User: The target is the tRNA threonylcarbamoyladenosine biosynthesis protein TsaE from Rhodobiaceae bacterium.

Target sequence: MHEITINSPNVQKTEKLGKILSKILKKNDLIALQGELGSGKTTLARSIILSSMGTKKGNMPIPSPTFNLVQLYDCKKIIIGHADLYRINNSEEIEALNLEEIIDNGVLIVEWAEKLSPIKETNILRIQFTNTNNGLDINILDVSGWSDRIIAISKYF

Starting minibinder: DEAERERWIAEALAQLEAEARGPLTPEQREEILRFLRAFAGYPGRVSIRLERSPNGNVFRLRVRIEDD

In silico complex, binder last:
Amino acid sequence: MHEITINSPNVQKTEKLGKILSKILKKNDLIALQGELGSGKTTLARSIILSSMGTKKGNMPIPSPTFNLVQLYDCKKIIIGHADLYRINNSEEIEALNLEEIIDNGVLIVEWAEKLSPIKETNILRIQFTNTNNGLDINILDVSGWSDRIIAISKYF
Amino acid sequence: DEAERERWIAEALAQLEAEARGPLTPEQREEILRFLRAFAGYPGRVSIRLERSPNGNVFRLRVRIEDD
């Protein structure tokens, strides 16, 4: 296991992390984003997706998903799902989303992932966002399958 | 052009409603509209499709960038 903490004083550093992550994603990855509202989860999710899609047109919007829909992005090498569990309150609603199917066929990014139960046979990276007096602390934890990749991430910070 | 943007949104919504093969709830329809409004300003080409999850319980919006 490896764990690192990055201090991000501005959105550009959070976006840099997303660009780095986009280059090292593998099928069966779950990126579990946790933290308070407005803490940077959506910024990181957008950066990962935009970088993975490779668009040259710039400001592509990545709207936050809500309760009734999951978003899938066909990236060149991989499909990335994006879900936000903010409005979900019970396990039946989470099961209805069929998230394991997305992970089996690509990568899943989940905001408010504190609400998830463990998912078997999945590469799980947990990212916790905390506001501090000195900006944003981004704690990156290998839950499973990310130990070598956390080492690679640390070299950029 | 606002009129062209609104026309695109209306046409896209009608197509997605047809793909649903069943009634959308008011909440699902509003979420789809929010999504379409966000993408209506994208200067490139994008394909948006609506599909049902394999377990049948939820809809998924699938996005592909068509800029070549």

Reply: All structures here are computed, as is every verdict on whether a mutation strengthens, weakens or maintains binding; nothing is measured.

User: What does F35V do in the binder's second helix?

Reply: It gives a better predicted binder and becomes the incumbent. Phenylalanine lies against target P63 and Q71, while valine touches only P63. Binder E31 gains contacts with target P65 and Q71, and binder R34 reaches P63, so removing the rigid ring may let the helix settle more comfortably.

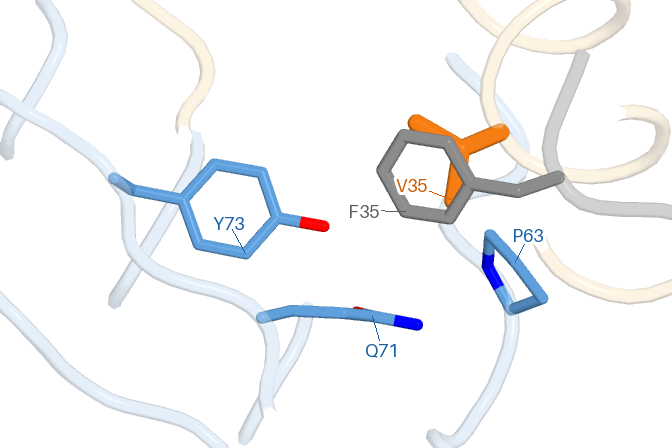
F35V near target P63, Q71 and Y73, with the old side chain gray, the new one orange and target residues blue. Throughout, dashed lines are the polar contacts of just the one model drawn; a bond that most other predictions lack is treated as absent in the text.

User: How does E31N/Y42N/P43N/N55R fare?

Reply: It ranks about level, so the incumbent stays. Binder N31 hydrogen-bonds to the target S64 backbone instead of T66. The asparagines at binder 42 and 43 surrender most of that loop's contact with the target, and binder R55 trades hydrogen bonds to target A96 and N98 for a salt bridge with E95. Gains and losses may cancel.

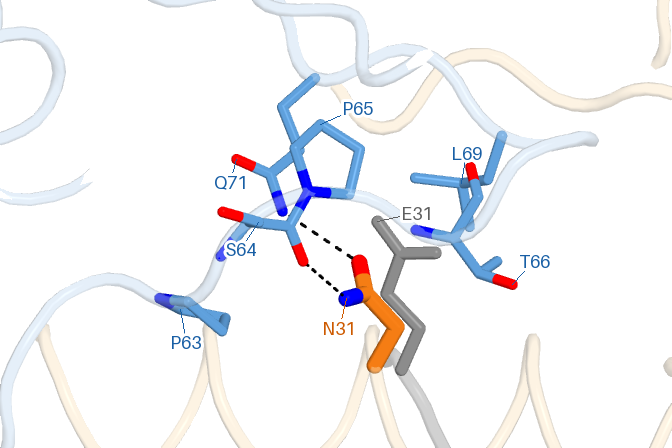
E31N beside target S64, P65, T66 and Q71.

User: And E31N alone?

Reply: This candidate ranks higher and is the new incumbent. The shorter, neutral side chain gives up target L69 and the hydrogen bonds to T66, but bonds to the S64 backbone and keeps its bond to Q71. Asparagine can both donate and accept hydrogen bonds, which may suit this loop. The previous candidate's other mutations apparently offset the benefit as a group.

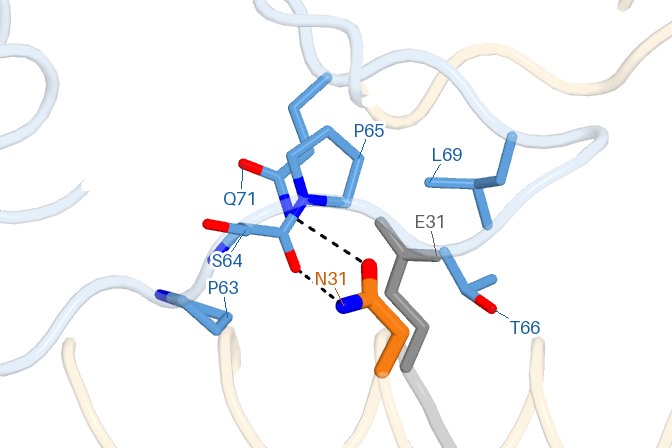
E31N with target P63 through T66, L69 and Q71.

User: What about A38W, further along that helix?

Reply: It is a far poorer predicted binder. Tryptophan keeps alanine's contacts with target P61 and I62 and adds L50 and M60, but binder F39 loses target M53 and M60. The large ring probably crowds out its neighbor.

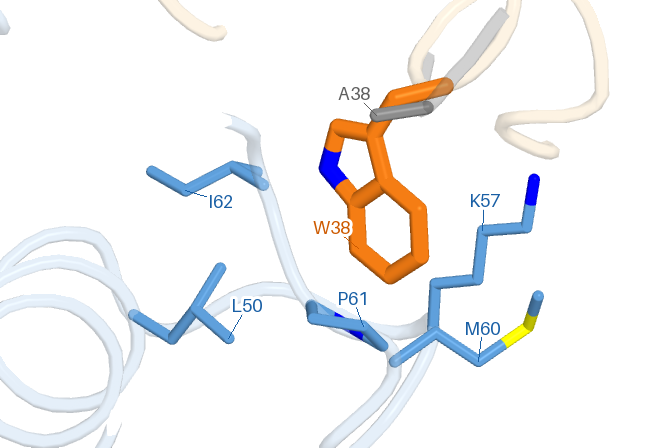
A38W among target L50, K57, M60, P61 and I62.

User: Does F59Y, in the binder's second strand, change anything?

Reply: The ranking is essentially unchanged, and the incumbent stays. Either residue pairs with target V70 through the backbone, an interaction that has no need of the added hydroxyl.

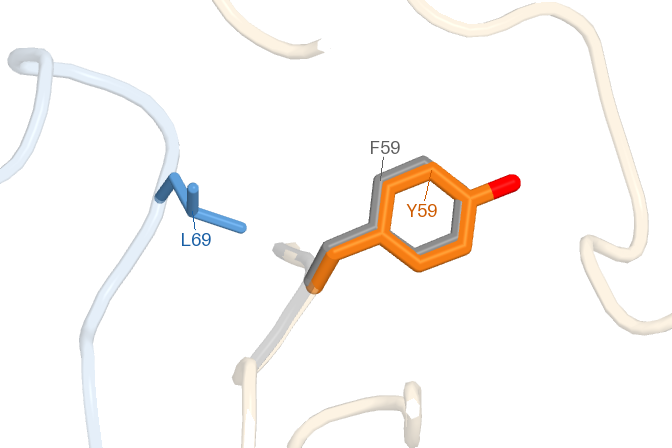
F59Y near target L69.

User: What happens with V35M?

Reply: It ranks about the same, so valine remains. Methionine extends beyond target P63 to I62, Q71 and Y73, while binder F39 loses Y73. A flexible chain seems to fit here, but its extra reach brings no net gain.

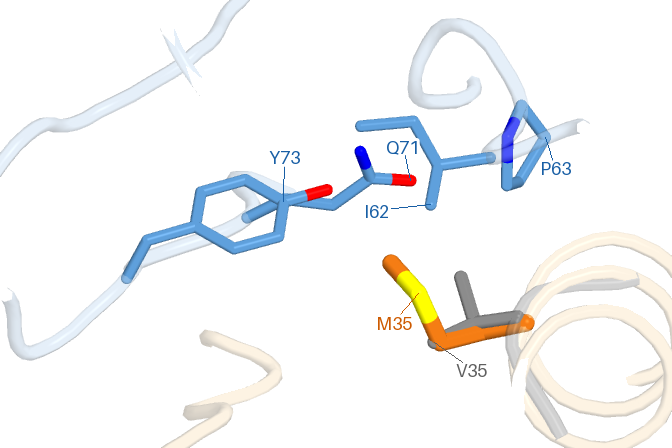
V35M with target I62, P63, Q71 and Y73.

User: How about D1S/G44E/N55P/I65L?

Reply: That candidate ranks lower. Proline at binder 55 has no backbone NH to donate, and asparagine's hydrogen bonds to target A96 and N98 disappear. Binder L65 touches target T55 instead of M53, while binder S1 and E44 make no lasting contact. The lost bonds are a plausible cause, though no mutation is isolated.

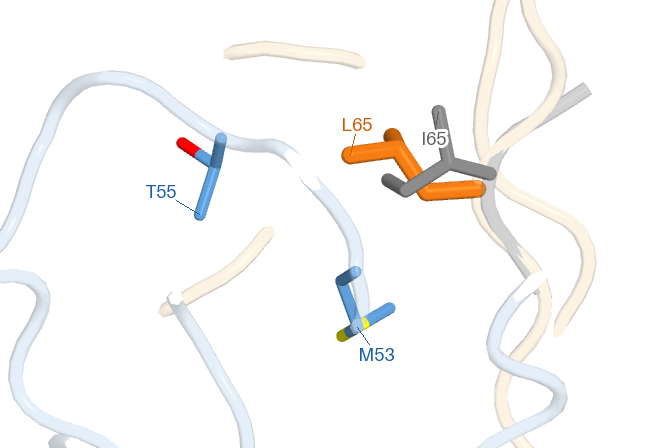
I65L beside target M53 and T55.

User: And I32L/E51D/R64V/I65V?

Reply: The result is a poorer predicted binder. Binder L32 only grazes target L69, which isoleucine rests against, and binder Q28 loses target N68 and L69. Binder D51 remains marginal, V64 still meets target D74, and V65 adds target T55 and M60. A looser helix may outweigh those additions.

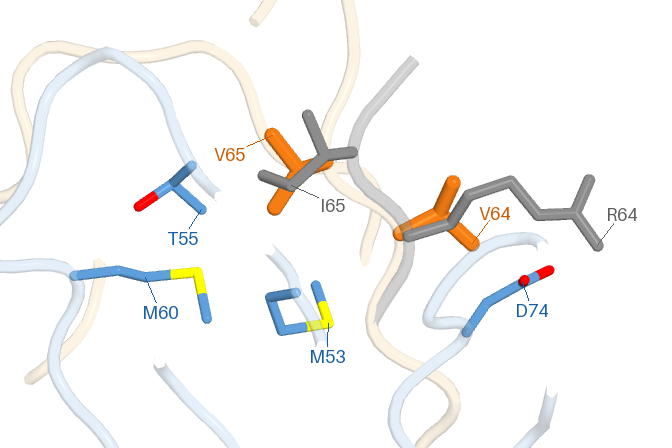
I65V and R64V with target M53, T55, M60 and D74.

User: What comes of I32V/V35G/A38S/V58G?

Reply: It ranks far lower. Binder V32 hardly reaches target L69, G35 loses target P63, and S38 shifts from target P61 and I62 to P63. Binder G58 gives up target N68 and L97. Stripping so much nonpolar surface probably hurts, and glycine may also weaken the helix.

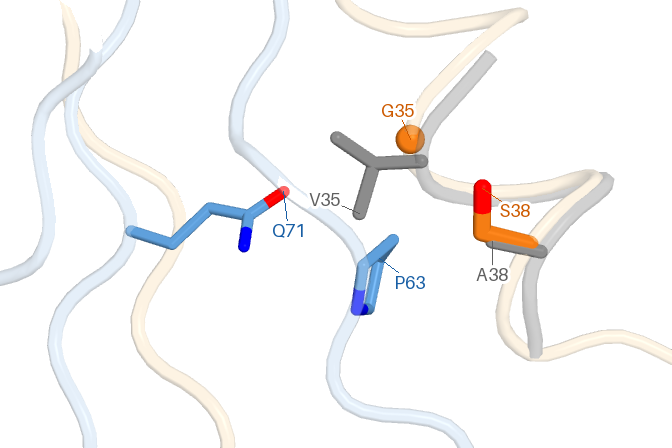
A38S and V35G near target P63 and Q71, with the old binder laid onto the new pose.

User: What does D1S/T25Y/S53L/R60W do?

Reply: It is a better predicted binder, and all four mutations enter the incumbent. On the binder's strand, W60 gives up arginine's salt bridge with target E101 but covers V70, L72, N98, E101 and I102, and hydrogen-bonds to the L97 backbone. In the binder's loops, Y25 newly meets target F67 and L53 meets target L97, while S1 stays off the interface. Broader hydrophobic coverage is a likely reason, although the credit cannot be divided.

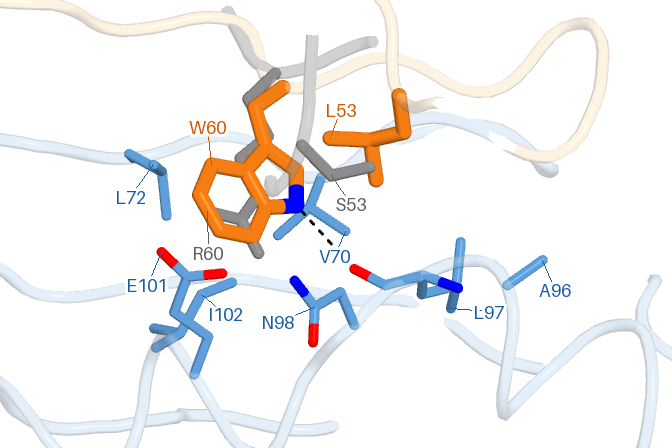
R60W and S53L with target V70, L72, L97, N98, E101 and I102.

User: How does Y42N/P43N/W60R/I65L compare?

Reply: It ranks lower than the incumbent. Binder R60 restores the salt bridge with target E101 but loses V70 and the bond to L97. Binder N42 loses tyrosine's contacts with target T55 and M60 and its hydrogen bond to the K56 backbone. Binder N43 makes no lasting contact, and L65 keeps isoleucine's partners. Losing either aromatic ring could contribute.

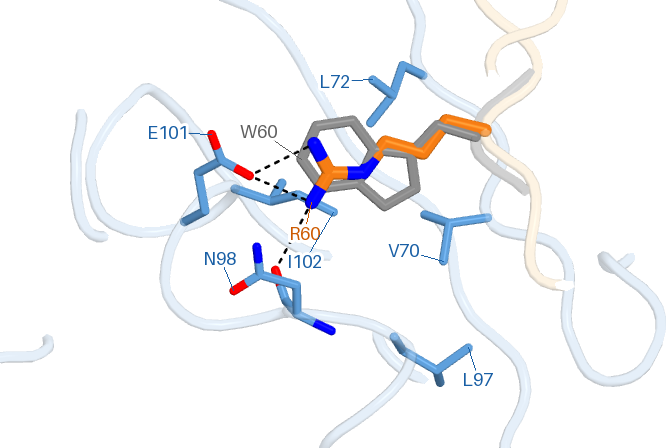
W60R among target V70, L72, L97, N98, E101 and I102.

User: What about R34M in the helix?

Reply: The ranking holds about steady, and the mutation is not kept. Both side chains lie against target P63, suggesting that the aliphatic stretch supplies the contact and the charge is dispensable.

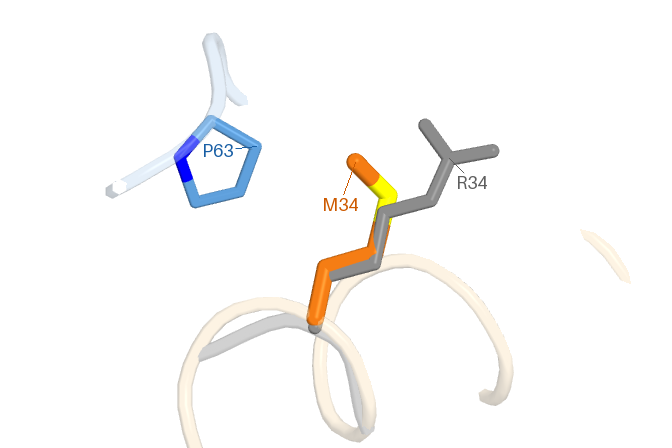
R34M beside target P63.

User: And I65L by itself?

Reply: It is a comparable predicted binder, so isoleucine stays. Both isomers touch target M53 and T55, although binder D67 loses target K56. This suggests that the earlier candidates containing I65L suffer mainly from their other mutations.

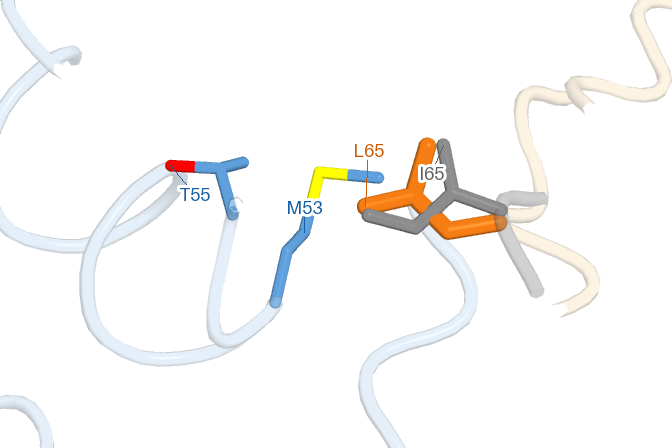
I65L with target M53 and T55.

User: How does Q28M turn out?

Reply: This one ranks lower. Binder Q28 touches target T66 and L69 and hydrogen-bonds to the N68 backbone. Methionine still contacts N68 and L69 but cannot make that bond, and binder I32 loses target L69. The amide probably helps position this end of the helix.

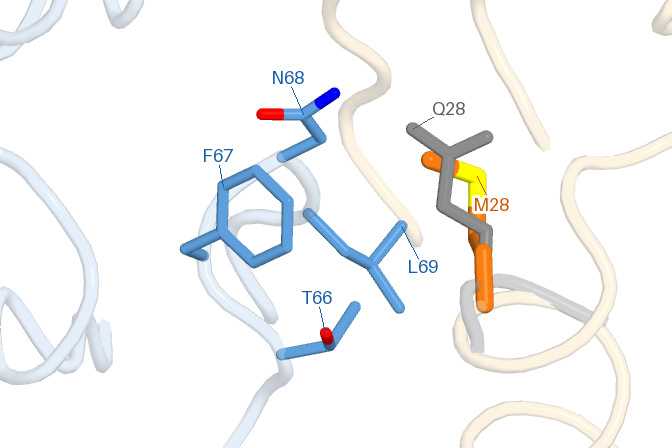
Q28M near target T66, F67, N68 and L69.

User: What does D67M do near the binder's C-terminus?

Reply: It makes a far poorer predicted binder. Aspartate sits against target K56, whereas methionine merely brushes target K76. Distant contacts go too, including the bond from binder N31 to target Q71. A negative charge may suit these lysines, but the small local change does not readily explain so large a drop.

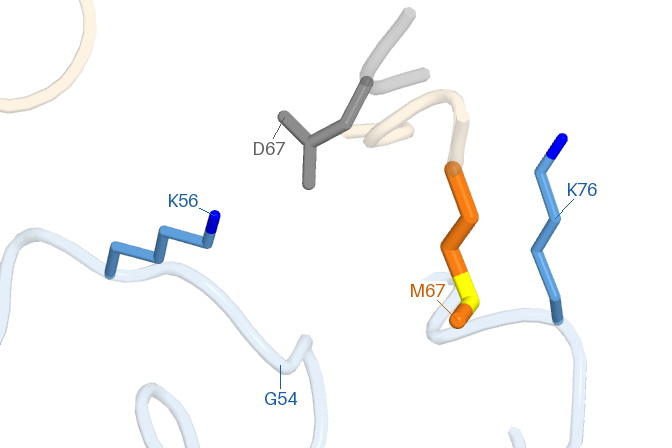
D67M with target G54, K56 and K76.

User: What is the effect of L53Y?

Reply: The candidate ranks far lower. Binder L53 nestles against target L97, while tyrosine finds no stable partner. Binder Y25 and Q28 also lose contacts with the target's T66 to L69 stretch. The larger ring may not fit leucine's place, disturbing the wider interface.

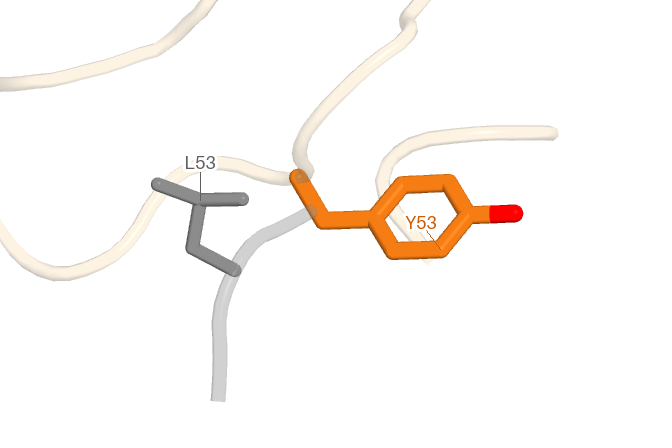
L53Y with the old binder laid onto the new pose and no target residue close enough to draw.

User: And L61Y, in the strand?

Reply: It too is a much poorer predicted binder. The backbone pairing with target V70 and L72 survives, and tyrosine adds contacts with target N68 and Q71. However, the pose shifts, and binder Y25 and E27 lose target F67. The ring probably needs more room than this position offers.

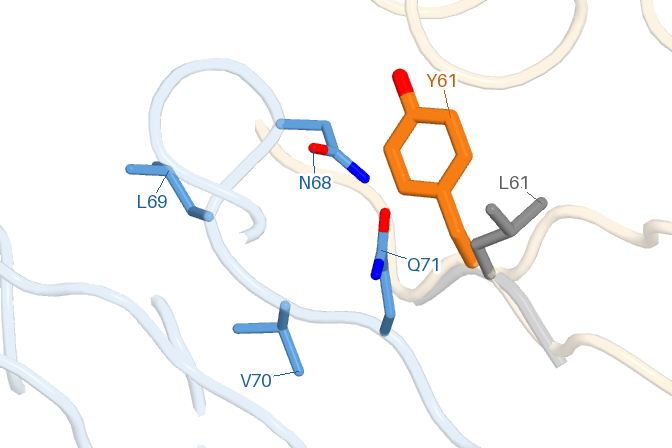
L61Y beside target N68, L69, V70 and Q71.

User: What happens with Y42R/F59L/W60R/V63E?

Reply: It ranks far lower, and no reliable binding arrangement is predicted, so its contacts cannot be interpreted. The mutations remove three aromatic rings and put a charge at binder 63, where valine lies against target Y73. Any of these could matter.

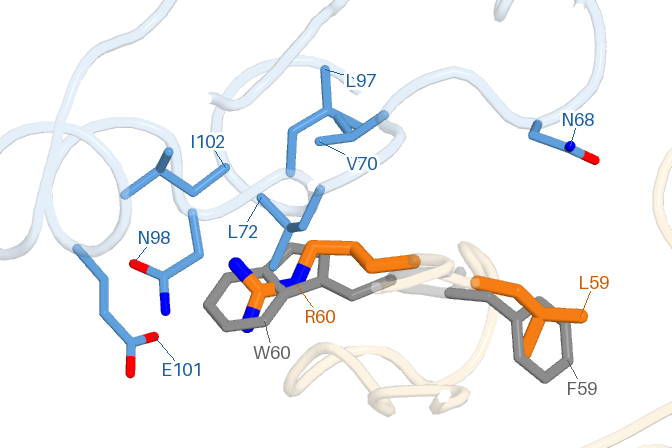
W60R and F59L with target N68, V70, L72, L97, N98, E101 and I102.

User: How about I65D?

Reply: Aspartate makes it a poorer predicted binder. It keeps target T55 and reaches M60 but loses M53, while binder Y25 loses target F67. Since leucine is tolerated here, a charge beside the target's methionines is a plausible problem.

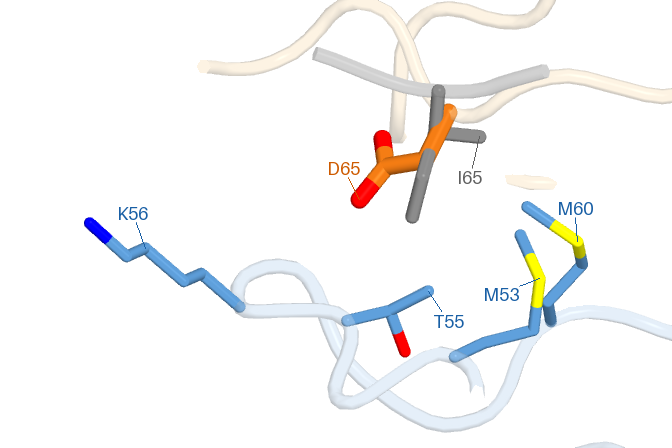
I65D among target M53, T55, K56 and M60.

User: Which design comes out best overall?

Reply: The incumbent carrying D1S/T25Y/E31N/F35V/S53L/R60W is a far better predicted binder than the start, and its interface is modelled with confidence.

Its sequence: SEAERERWIAEALAQLEAEARGPLYPEQRENILRVLRAFAGYPGRVSIRLERLPNGNVFWLRVRIEDD

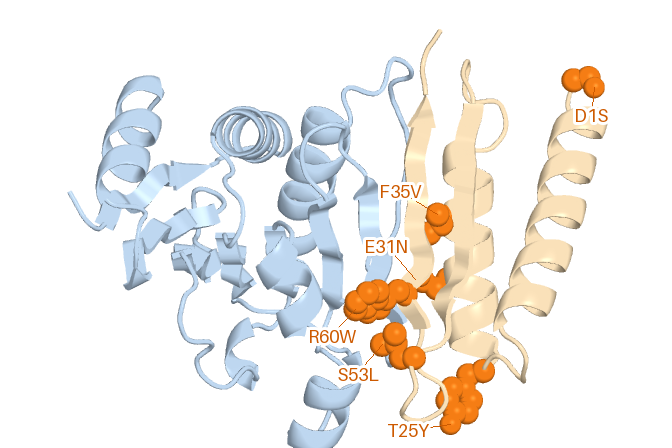
The final complex, with the target pale blue, the binder pale orange and side chains that differ from the start as orange spheres.

User: What does this target want from a binder?

Reply: The predictions favor a strand and a helix working together. Binder F59, L61 and V63 pair through their backbones with the target from N68 to D74. Around that strand, the favored design has tryptophan at binder 60 over target V70, L72 and I102, leucine at 53 against target L97, and isoleucine or leucine at 65 beside target M53. The support for tryptophan comes only from combined mutations, as it does for the binder tyrosines at 25 and 42.

Along the binder's helix, the predictions favor amides at 28 and 31 that hydrogen-bond to the target's backbone at N68 and S64. Valine or methionine at binder 35 suits target P63, and a small alanine at 38 appears to leave room for binder F39 against target M53 and M60.

They disfavor bulky rings at binder 38, 53 and 61, methionine in place of Q28 or D67, aspartate at 65, and trimming several nonpolar contacts at once. Extra contacts from one side chain seem to help only when the rest of the interface stays seated.